The target is the TetR C-terminal Firmicutes type domain-containing protein, a transcriptional regulator from Pseudobutyrivibrio sp.

Target sequence: MICLPTQNKQIRMLHRPTFLITIGISSPDGEFFDKEYLGHFFDYVYEHRELLDGIIKCGYGLTFLEMITDYVKKKWLANEDEYKLIAFSGALFNSCVYWAKSDYTIKEEILINSLVDTYKR

The binder is an 86-residue minibinder, and the template at the outset was this sequence: QTIEELKKEFDEKWSILQEYLKVLQDNNLKLPPFPDEESDKELQKEVEKIKGKPMSELSPSELQSKGAYELREVISLFLFLAFFFQ

Modelled complex:
């Protein structure tokens, strides 16, 4: 069956986190602390920083964190300790929050290197 | 489904969300706390009931429910696009 997500309400109504996890698994090869992967993540966050600002201002930060954590666990849990991934998800979220608080003046490289230095064995 | 098609869907949902956020703000209404799993099912049922109603006909509670739904949709697409590796 070929269904377009934008035209199929059943896909839209079927647990958004599950849909994200299924599609996100298509890129399994990197480590969660990989600099290139994190760079792509932060670049995309910056491109859409108005959304992040809104999430924080509207008090939806915990929801955002929970969705990040679900994504990270589903992508890497097979190869990583669950609570290490939970901790990383919190660090990633909080990095986004403080980046936004700085009005994005903190260099992306500083955020990435801090995460890598913390989670690389 | 392509990354560009999903980016277009994000832009469309973002625009819809902004409309609801402005109306809520203009009426001194806040989005409710984000629902847990059971409340999320209830939210989806409420949004389905008001499907097709123009924004001007929505009650304050219906505006809040629709705003929360649209925000969840937008966050879901945002995170998918942020985590999809190019």
């Amino acid at each position: 069956m070929i269904c377009l997500p934008t035209q199929n309400k059943q896909i839209r109504m079927l647990h958004r986190p599950t849909f994200l996890i299924t599609i996100g698994i298509s890129s399994p090869d990197g480590e969660f602390f990989d600099k290139e992967y994190l760079g792509h993540f932060f670049d995309y966050v910056y491109e859409h920083r108005e959304l992040l600002d809104g999430i924080i201002k509207c008090g939806y930060g915990l929801t955002f964190l929970e969705m990040i954590t679900d994504y990270v666990k589903k992508k890497w849990l097979a190869n990583e300790d669950e609570y290490k991934l939970i901790a990383f998800s919190g660090a990633l979220f909080n990095s986004c929050v403080y980046w936004a608080k700085s009005d994005y003046t903190i260099k992306e490289e500083i955020l990435i290197n801090s995460l890598v230095d913390t989670y690389k064995r | 489904q392509t990354i560009e098609e999903l980016k277009k869907e994000f832009d469309e949902k973002w625009s819809i969300l902004q409309e609801y956020l402005k109306v809520l703000q203009d009426n001194n209404l806040k989005l409710p706390p984000f629902p847990d799993e059971e409340s999320d099912k209830e939210l989806q049922k409420e949004v389905e009931k008001i499907k097709g109603k123009p924004m001007s006909e929505l009650s304050p509670s219906e505006l809040q429910s629709k705003g929360a739904y649209e925000l969840r949709e937008v966050i879901s697409l945002f995170l998918f696009l942020a985590f999809f590796f190019q």

The structures here are computed models, and the binding effects, however reasonable they sound, are predictions that nobody has measured.

The opening variant carried two mutations, E9Y + S76L. In the template, the binder's Glu9, on the first helix, sat at the margin of the target's Arg16, and Ser76, on the third helix, only grazed the target's Met67. Checked E9Y + S76L in silico; it looks like a wash for predicted binding, so the template stayed as it was. Tyr9 ended up near the target's Pro17 with little real contact, while Leu76 did settle against Met67. The binder also shifted a little, and its Phe80 picked up the target's Gly24. Leucine offers more nonpolar surface than serine, which probably explains the Met67 contact, but that contact didn't translate into a predicted gain for the pair.

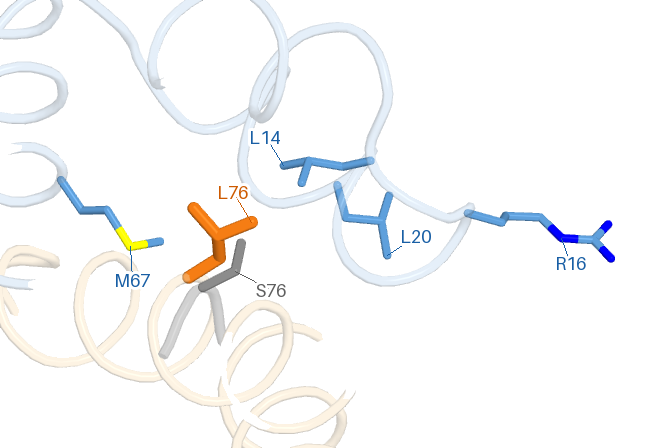
Close-up of S76L, with the old side chain in gray, the new one in orange and the target's Leu14, Arg16, Leu20 and Met67 in blue. Dashes in these pictures mark polar contacts in a single prediction; the text counts only contacts that most of the models share.

Next came E9K + Q86E. Glu9 was again the residue at the margin of Arg16, and Gln86, the binder's last residue, had a marginal contact with the target's His40. My guess is that E9K + Q86E leaves binding unchanged, as far as the model can tell, and the template was kept. Lys9 reached the target's Phe19, and Glu86 had no lasting contact. Elsewhere the binder's Leu79 lost Ile68 and its Phe80 lost Leu20, both on the target. Lysine has a long, partly nonpolar chain, which may be how it found Phe19, but gains and losses seem to have roughly cancelled.

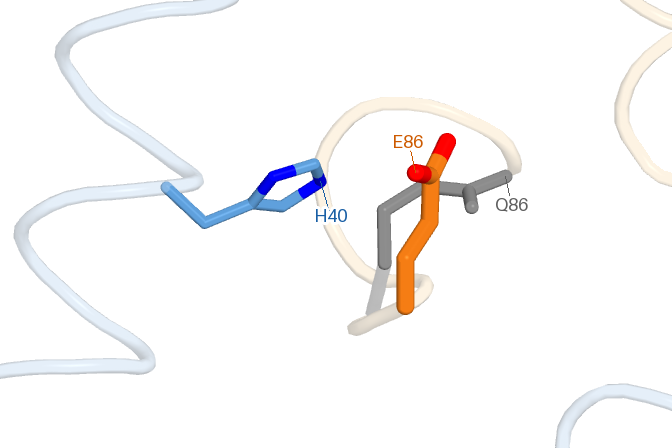
Close-up of Q86E, showing the target's His40.

The next variant was F78L + F85Y. Phe78, on the third helix, was buried among the target's Tyr44, Val45, His48, Leu51 and Phe64. Phe85, in the tail after that helix, lay against His40. F78L + F85Y appears to have no effect on predicted binding to the target, and neither mutation was carried forward. Leu78 kept Tyr44, His48 and Leu51 but gave up Val45 and Phe64, as you might expect from a smaller side chain. Tyr85 held on to His40. The binder's Phe83 also lost its contacts with the target's Tyr37, including a backbone hydrogen bond. The contacts alone would have suggested a loss, so they don't explain this result.

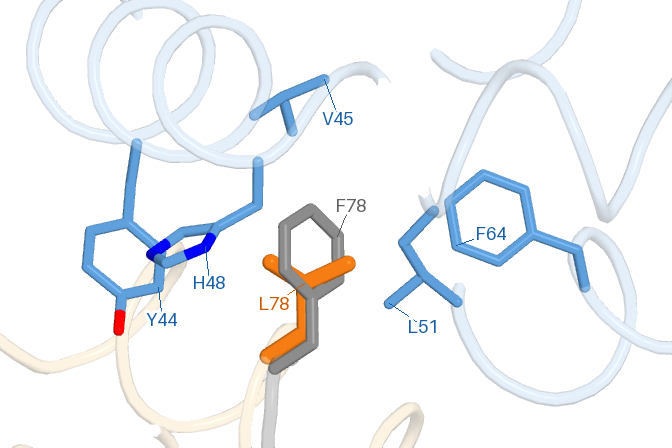
Close-up of F78L, showing the target's Tyr44, Val45, His48, Leu51 and Phe64.

Then Q1M, at the very start of the binder, where Gln1 had no steady contact with the target. The way I see it, Q1M is a non-event for predicted binding, and the template stood. Met1 didn't find a steady contact either. The binder shifted, and its Phe10 lost the target's Leu51. A side chain that meets nothing before or after has little direct way to help.

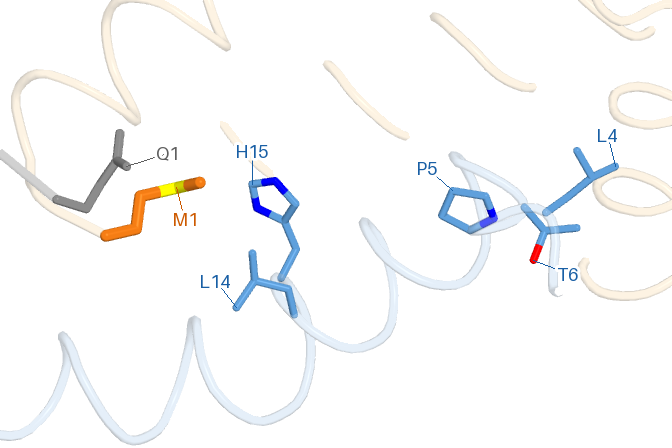
Close-up of Q1M, showing the target's Leu4, Pro5, Thr6, Leu14 and His15.

F85Q returned to the tail, this time alone. Phe85 had His40 as its partner. The predicted binding outcome for F85Q, with the template as the point of comparison, is a wash, so Phe85 stayed. Gln85 left His40 and rested on the target's Tyr44 instead. Swapping an aromatic ring for a polar side chain might have been expected to cost something, but one contact seems to have replaced the other.

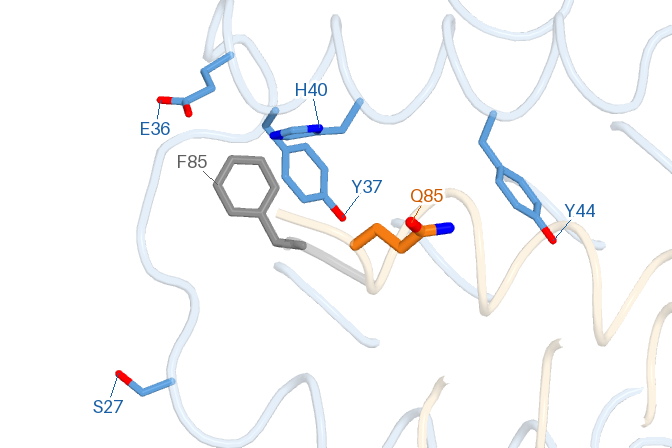
Close-up of F85Q, showing the target's Ser27, Glu36, Tyr37, His40 and Tyr44.

One residue further along was Q86S. Gln86 had only that fleeting contact with His40. Checked Q86S in silico; it looks like a wash in the predictions, and the template didn't change. Ser86 was just as marginal against His40, and Phe83 lost its side-chain contact with the target's Tyr37 as the binder shifted. Both side chains are polar and neither did much here, which probably accounts for the flat result.

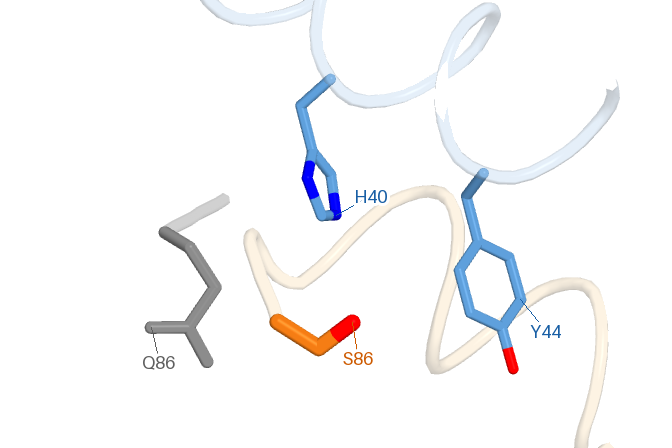
Close-up of Q86S, with the old binder laid onto the new pose and the target's His40 and Tyr44 shown.

K13L went back to the first helix, where Lys13 had no steady contact. My guess is that K13L leaves predicted binding unchanged, and it was not kept. That's despite new contacts: Leu13 lay against the target's Met13 and Arg16, and the binder's Gln1 reached Phe19. A nonpolar side chain next to methionine makes chemical sense, but the contacts don't say why it brought no predicted benefit.

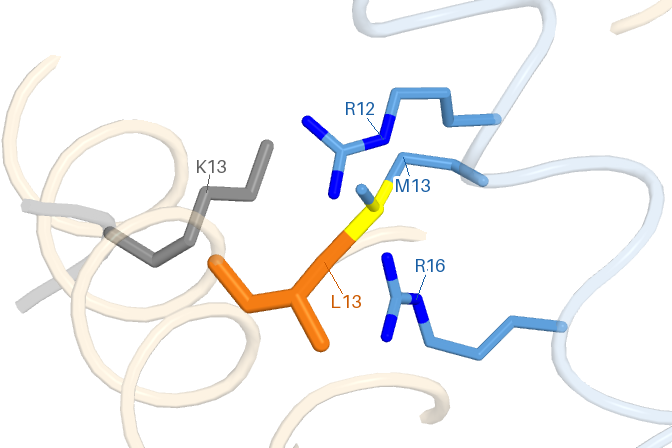
Close-up of K13L, showing the target's Arg12, Met13 and Arg16.

E73K reversed a charge. Glu73, on the third helix, formed a salt bridge with the target's Arg16. E73K appears to have no effect on predicted binding to the target, so Glu73 remained in the template. Lys73 had no steady contact, which fits, since lysine and arginine are both positively charged. The salt bridge was gone, yet the prediction hardly moved, so in this context that bridge probably wasn't carrying much.

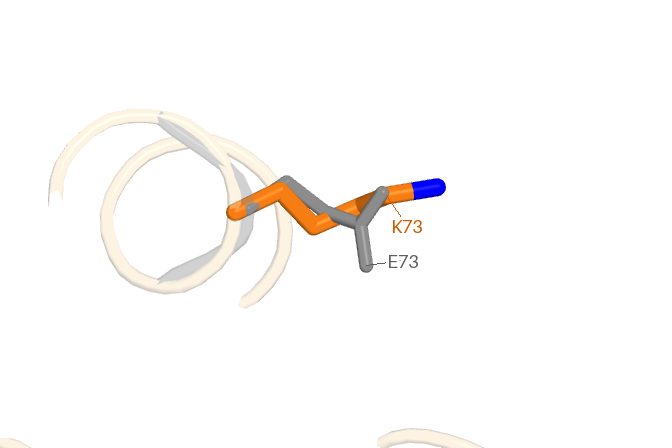
Close-up of E73K, with the old binder laid onto the new pose and no target residue close enough to be drawn.

L31P was a loop mutation. Leu31 sat against the target's Tyr60. The way I see it, L31P is a gain for predicted binding, and a plain one, so Pro31 entered the template. It rested on the target's Cys58 rather than Tyr60. The binder shifted, too: Glu9 now formed a salt bridge with Arg16 and Phe34 gained Met67, while Leu79 lost Ile68. Proline is the more rigid residue, and that may suit this loop, though the benefit could equally come from the contacts gained elsewhere.

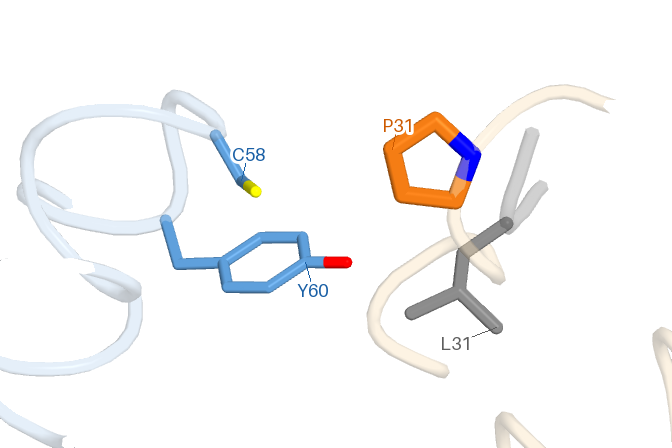
Close-up of L31P, with the old binder laid onto the new pose and the target's Cys58 and Tyr60 shown.

On that new template, the next variant was K41L + L81M. Lys41, on the second helix, had no steady contact. Leu81, on the third, lay against Tyr44, and its backbone made a hydrogen bond to His40. The predicted binding outcome for K41L + L81M, with the template as the point of comparison, is a loss, and both mutations were dropped. Leu41 found the target's Leu14 and Met81 stayed on Tyr44, but the backbone hydrogen bonds from residues 81 and 82 to His40 disappeared. Phe10 also lost Leu51, and Phe85 lost His40. Those lost contacts probably outweighed the one gained, but the pair can't tell us which mutation was responsible.

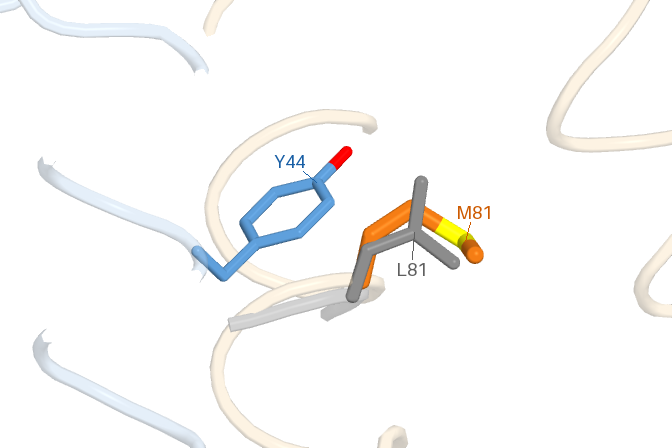
Close-up of L81M, showing the target's Tyr44.

K7Q + L71M followed. Lys7, on the first helix, had no steady contact, and Leu71, on the third, sat against Tyr60. Checked K7Q + L71M in silico; it looks like a binder upgrade in the predictions, again a plain one, and both mutations joined the template. Gln7 lay against the target's Tyr44 and hydrogen-bonded to it, while Met71 kept Tyr60. Leu79 regained Ile68, though Phe34 lost Met67 and Phe83 lost Ile68. The new hydrogen bond is a reasonable candidate for the gain, but the two mutations came together, so credit can't be assigned.

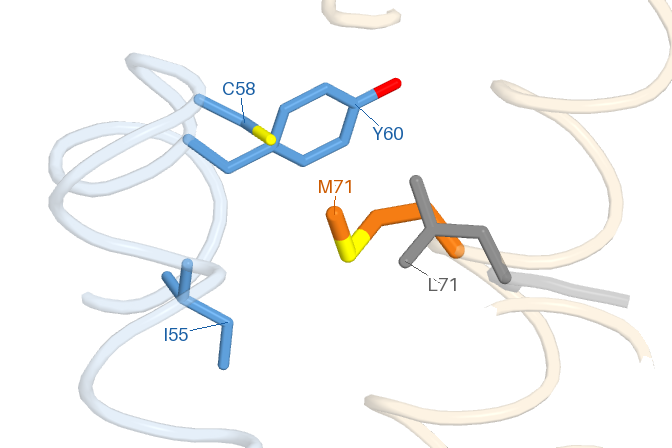
Close-up of L71M, showing the target's Ile55, Cys58 and Tyr60.

Then L79G, in the middle of the third helix's contact surface. Leu79 touched the target's Phe64, Met67, Ile68 and Tyr71. My guess is that L79G weakens predicted binding, and by a large margin, so Leu79 stayed. Gly79 had no steady contact. Neighbors did pick up some partners: Ile75 found Tyr60, Phe78 found Ile55 and Phe83 found Ile68. Glycine has no side chain to fill a nonpolar site, and those extra contacts apparently couldn't make up for it.

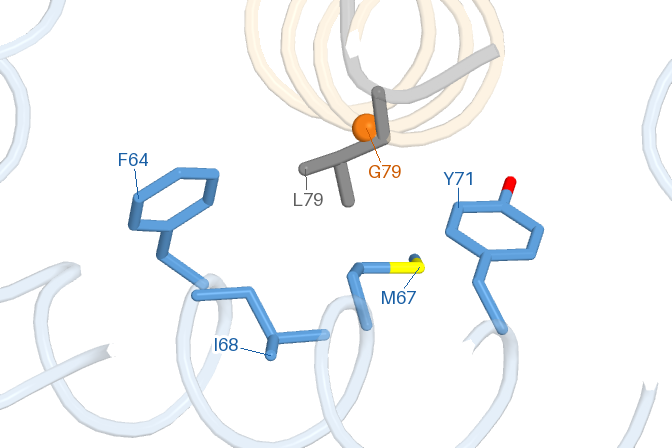
Close-up of L79G, showing the target's Phe64, Met67, Ile68 and Tyr71.

Q7Y tested the newly installed glutamine, which was both touching Tyr44 and hydrogen-bonded to it. Q7Y appears to impair predicted binding to the target, and it was rejected. Tyr7 still lay against Tyr44, but the hydrogen bond was gone. Phe83 regained Ile68, which evidently wasn't enough. The likely reading is that contact with Tyr44 alone isn't a full substitute for contact plus a hydrogen bond.

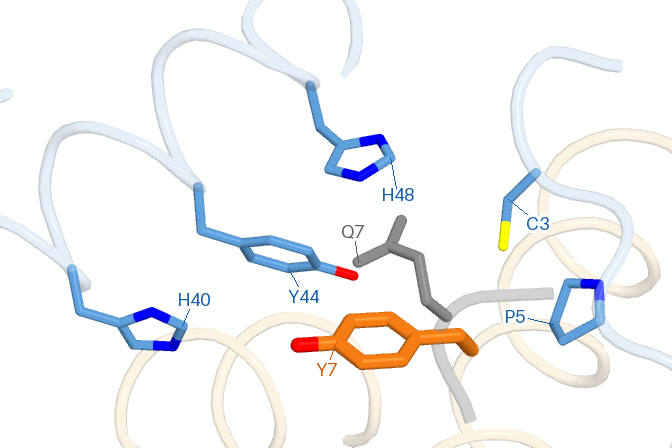
Close-up of Q7Y, showing the target's Cys3, Pro5, His40, Tyr44 and His48.

Q7M + F84H changed that glutamine again, along with Phe84 in the tail, whose backbone was hydrogen-bonded to His40. The way I see it, Q7M + F84H is a loss for predicted binding, and a large one, so the template held. Met7 made only slight contact with Tyr44, and the backbone hydrogen bond from residue 84 was gone. Trp14, Leu21 and Gln25 gained contacts near the start of the target chain, at Leu4 and Ile2, while Phe80 lost Leu20. Methionine's side chain can't replace glutamine's hydrogen bond, which fits the direction, but the two mutations can't be separated.

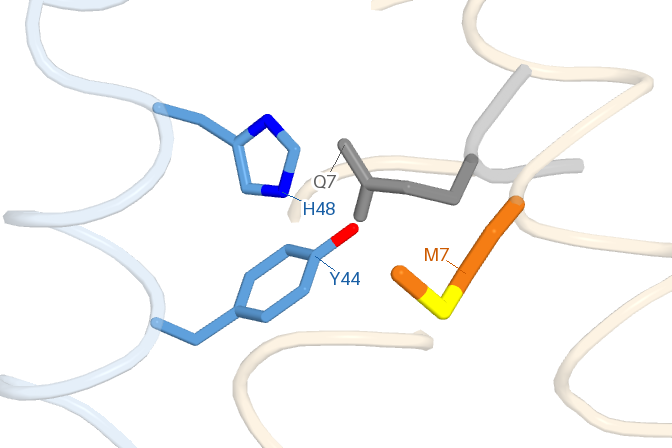
Close-up of Q7M, showing the target's Tyr44 and His48.

L79V came back to position 79, where Leu79 still touched Phe64, Met67, Ile68 and Tyr71. The predicted binding outcome for L79V, with the template as the point of comparison, is a gain, and a large one, so Val79 was carried forward. It kept Phe64, Met67 and Ile68 and let go of Tyr71. Around it, Ile75 gained Tyr60, Ser76 gained Met67 and Phe78 gained Ile55. Perhaps the smaller side chain lets its neighbors sit better while still covering the nonpolar site. Two of those neighboring contacts also appeared with glycine, so they can't be the whole story.

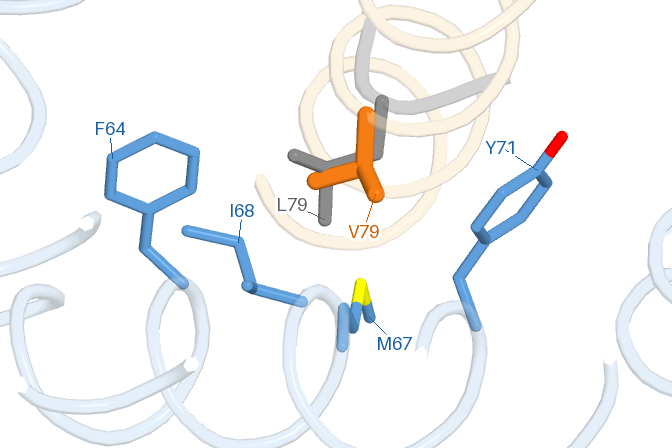
Close-up of L79V, showing the target's Phe64, Met67, Ile68 and Tyr71.

Finally, Q18K, on the first helix, where Gln18 just reached the target's Glu50. Checked Q18K in silico; it looks like a wash in the predictions, and Gln18 stayed. Lys18 was no closer to Glu50 in any useful sense, though Phe80 gained Gly24. Opposite charges might have paired here, but no salt bridge formed, which probably explains the lack of benefit.

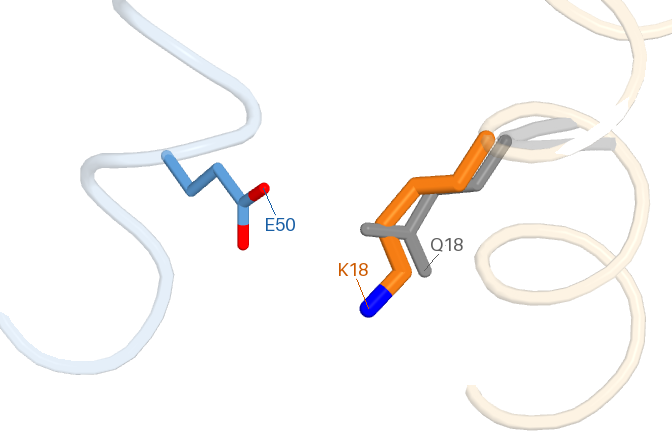
Close-up of Q18K, showing the target's Glu50.

So the best design by prediction was the L79V variant, which carries K7Q, L31P, L71M and L79V relative to the start, with a large predicted improvement overall: QTIEELQKEFDEKWSILQEYLKVLQDNNLKPPPFPDEESDKELQKEVEKIKGKPMSELSPSELQSKGAYEMREVISLFVFLAFFFQ

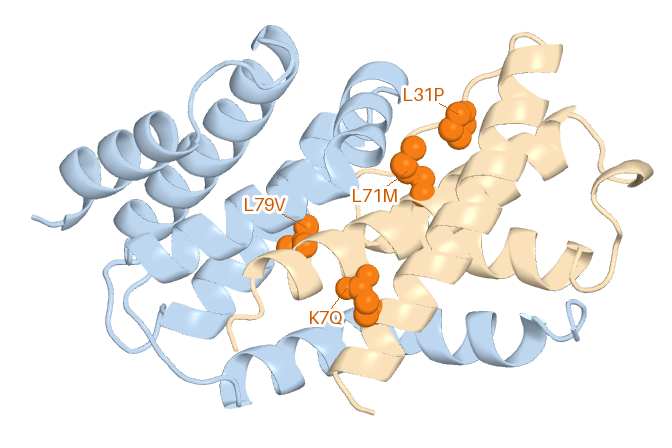
The whole final complex, with the target in pale blue, the binder in pale orange and the side chains that differ from the start as orange spheres.

What does this target want from a binder? The predictions favor a nonpolar third helix. In the final model, Ile75, Phe78, Val79, Phe80 and Phe83 cover a largely nonpolar and aromatic surface that includes the target's Tyr44, Leu51, Phe64, Met67 and Ile68. Position 79 has the clearest evidence: it needs a nonpolar side chain, with valine favored over leucine and glycine strongly disfavored. Phe78 makes many contacts, but leucine was tolerated there alongside F85Y, so its size may not be essential.

On the first helix, Phe10 and Trp14 supply further nonpolar contact around Leu51, though neither was mutated. At position 7, the predictions favor glutamine, which can hydrogen-bond to Tyr44, over tyrosine. Methionine also fared badly, but only together with F84H. In the loop, proline is favored over leucine at position 31, near Cys58 and Tyr60. Met71 also faces that region, but its own contribution was never separated from K7Q.

It seems wise to preserve the backbone hydrogen bonds to His40, since both variants that lost any of them were predicted to be worse, though each carried two mutations. The predictions give little reason to spend effort on positions 1, 18 and 86, where side chains barely met the target, or to count on a single charge pair with Arg16. And a new contact isn't a gain by itself: Leu13 and Leu76 both found Met residues on the target, and neither variant was predicted to bind better.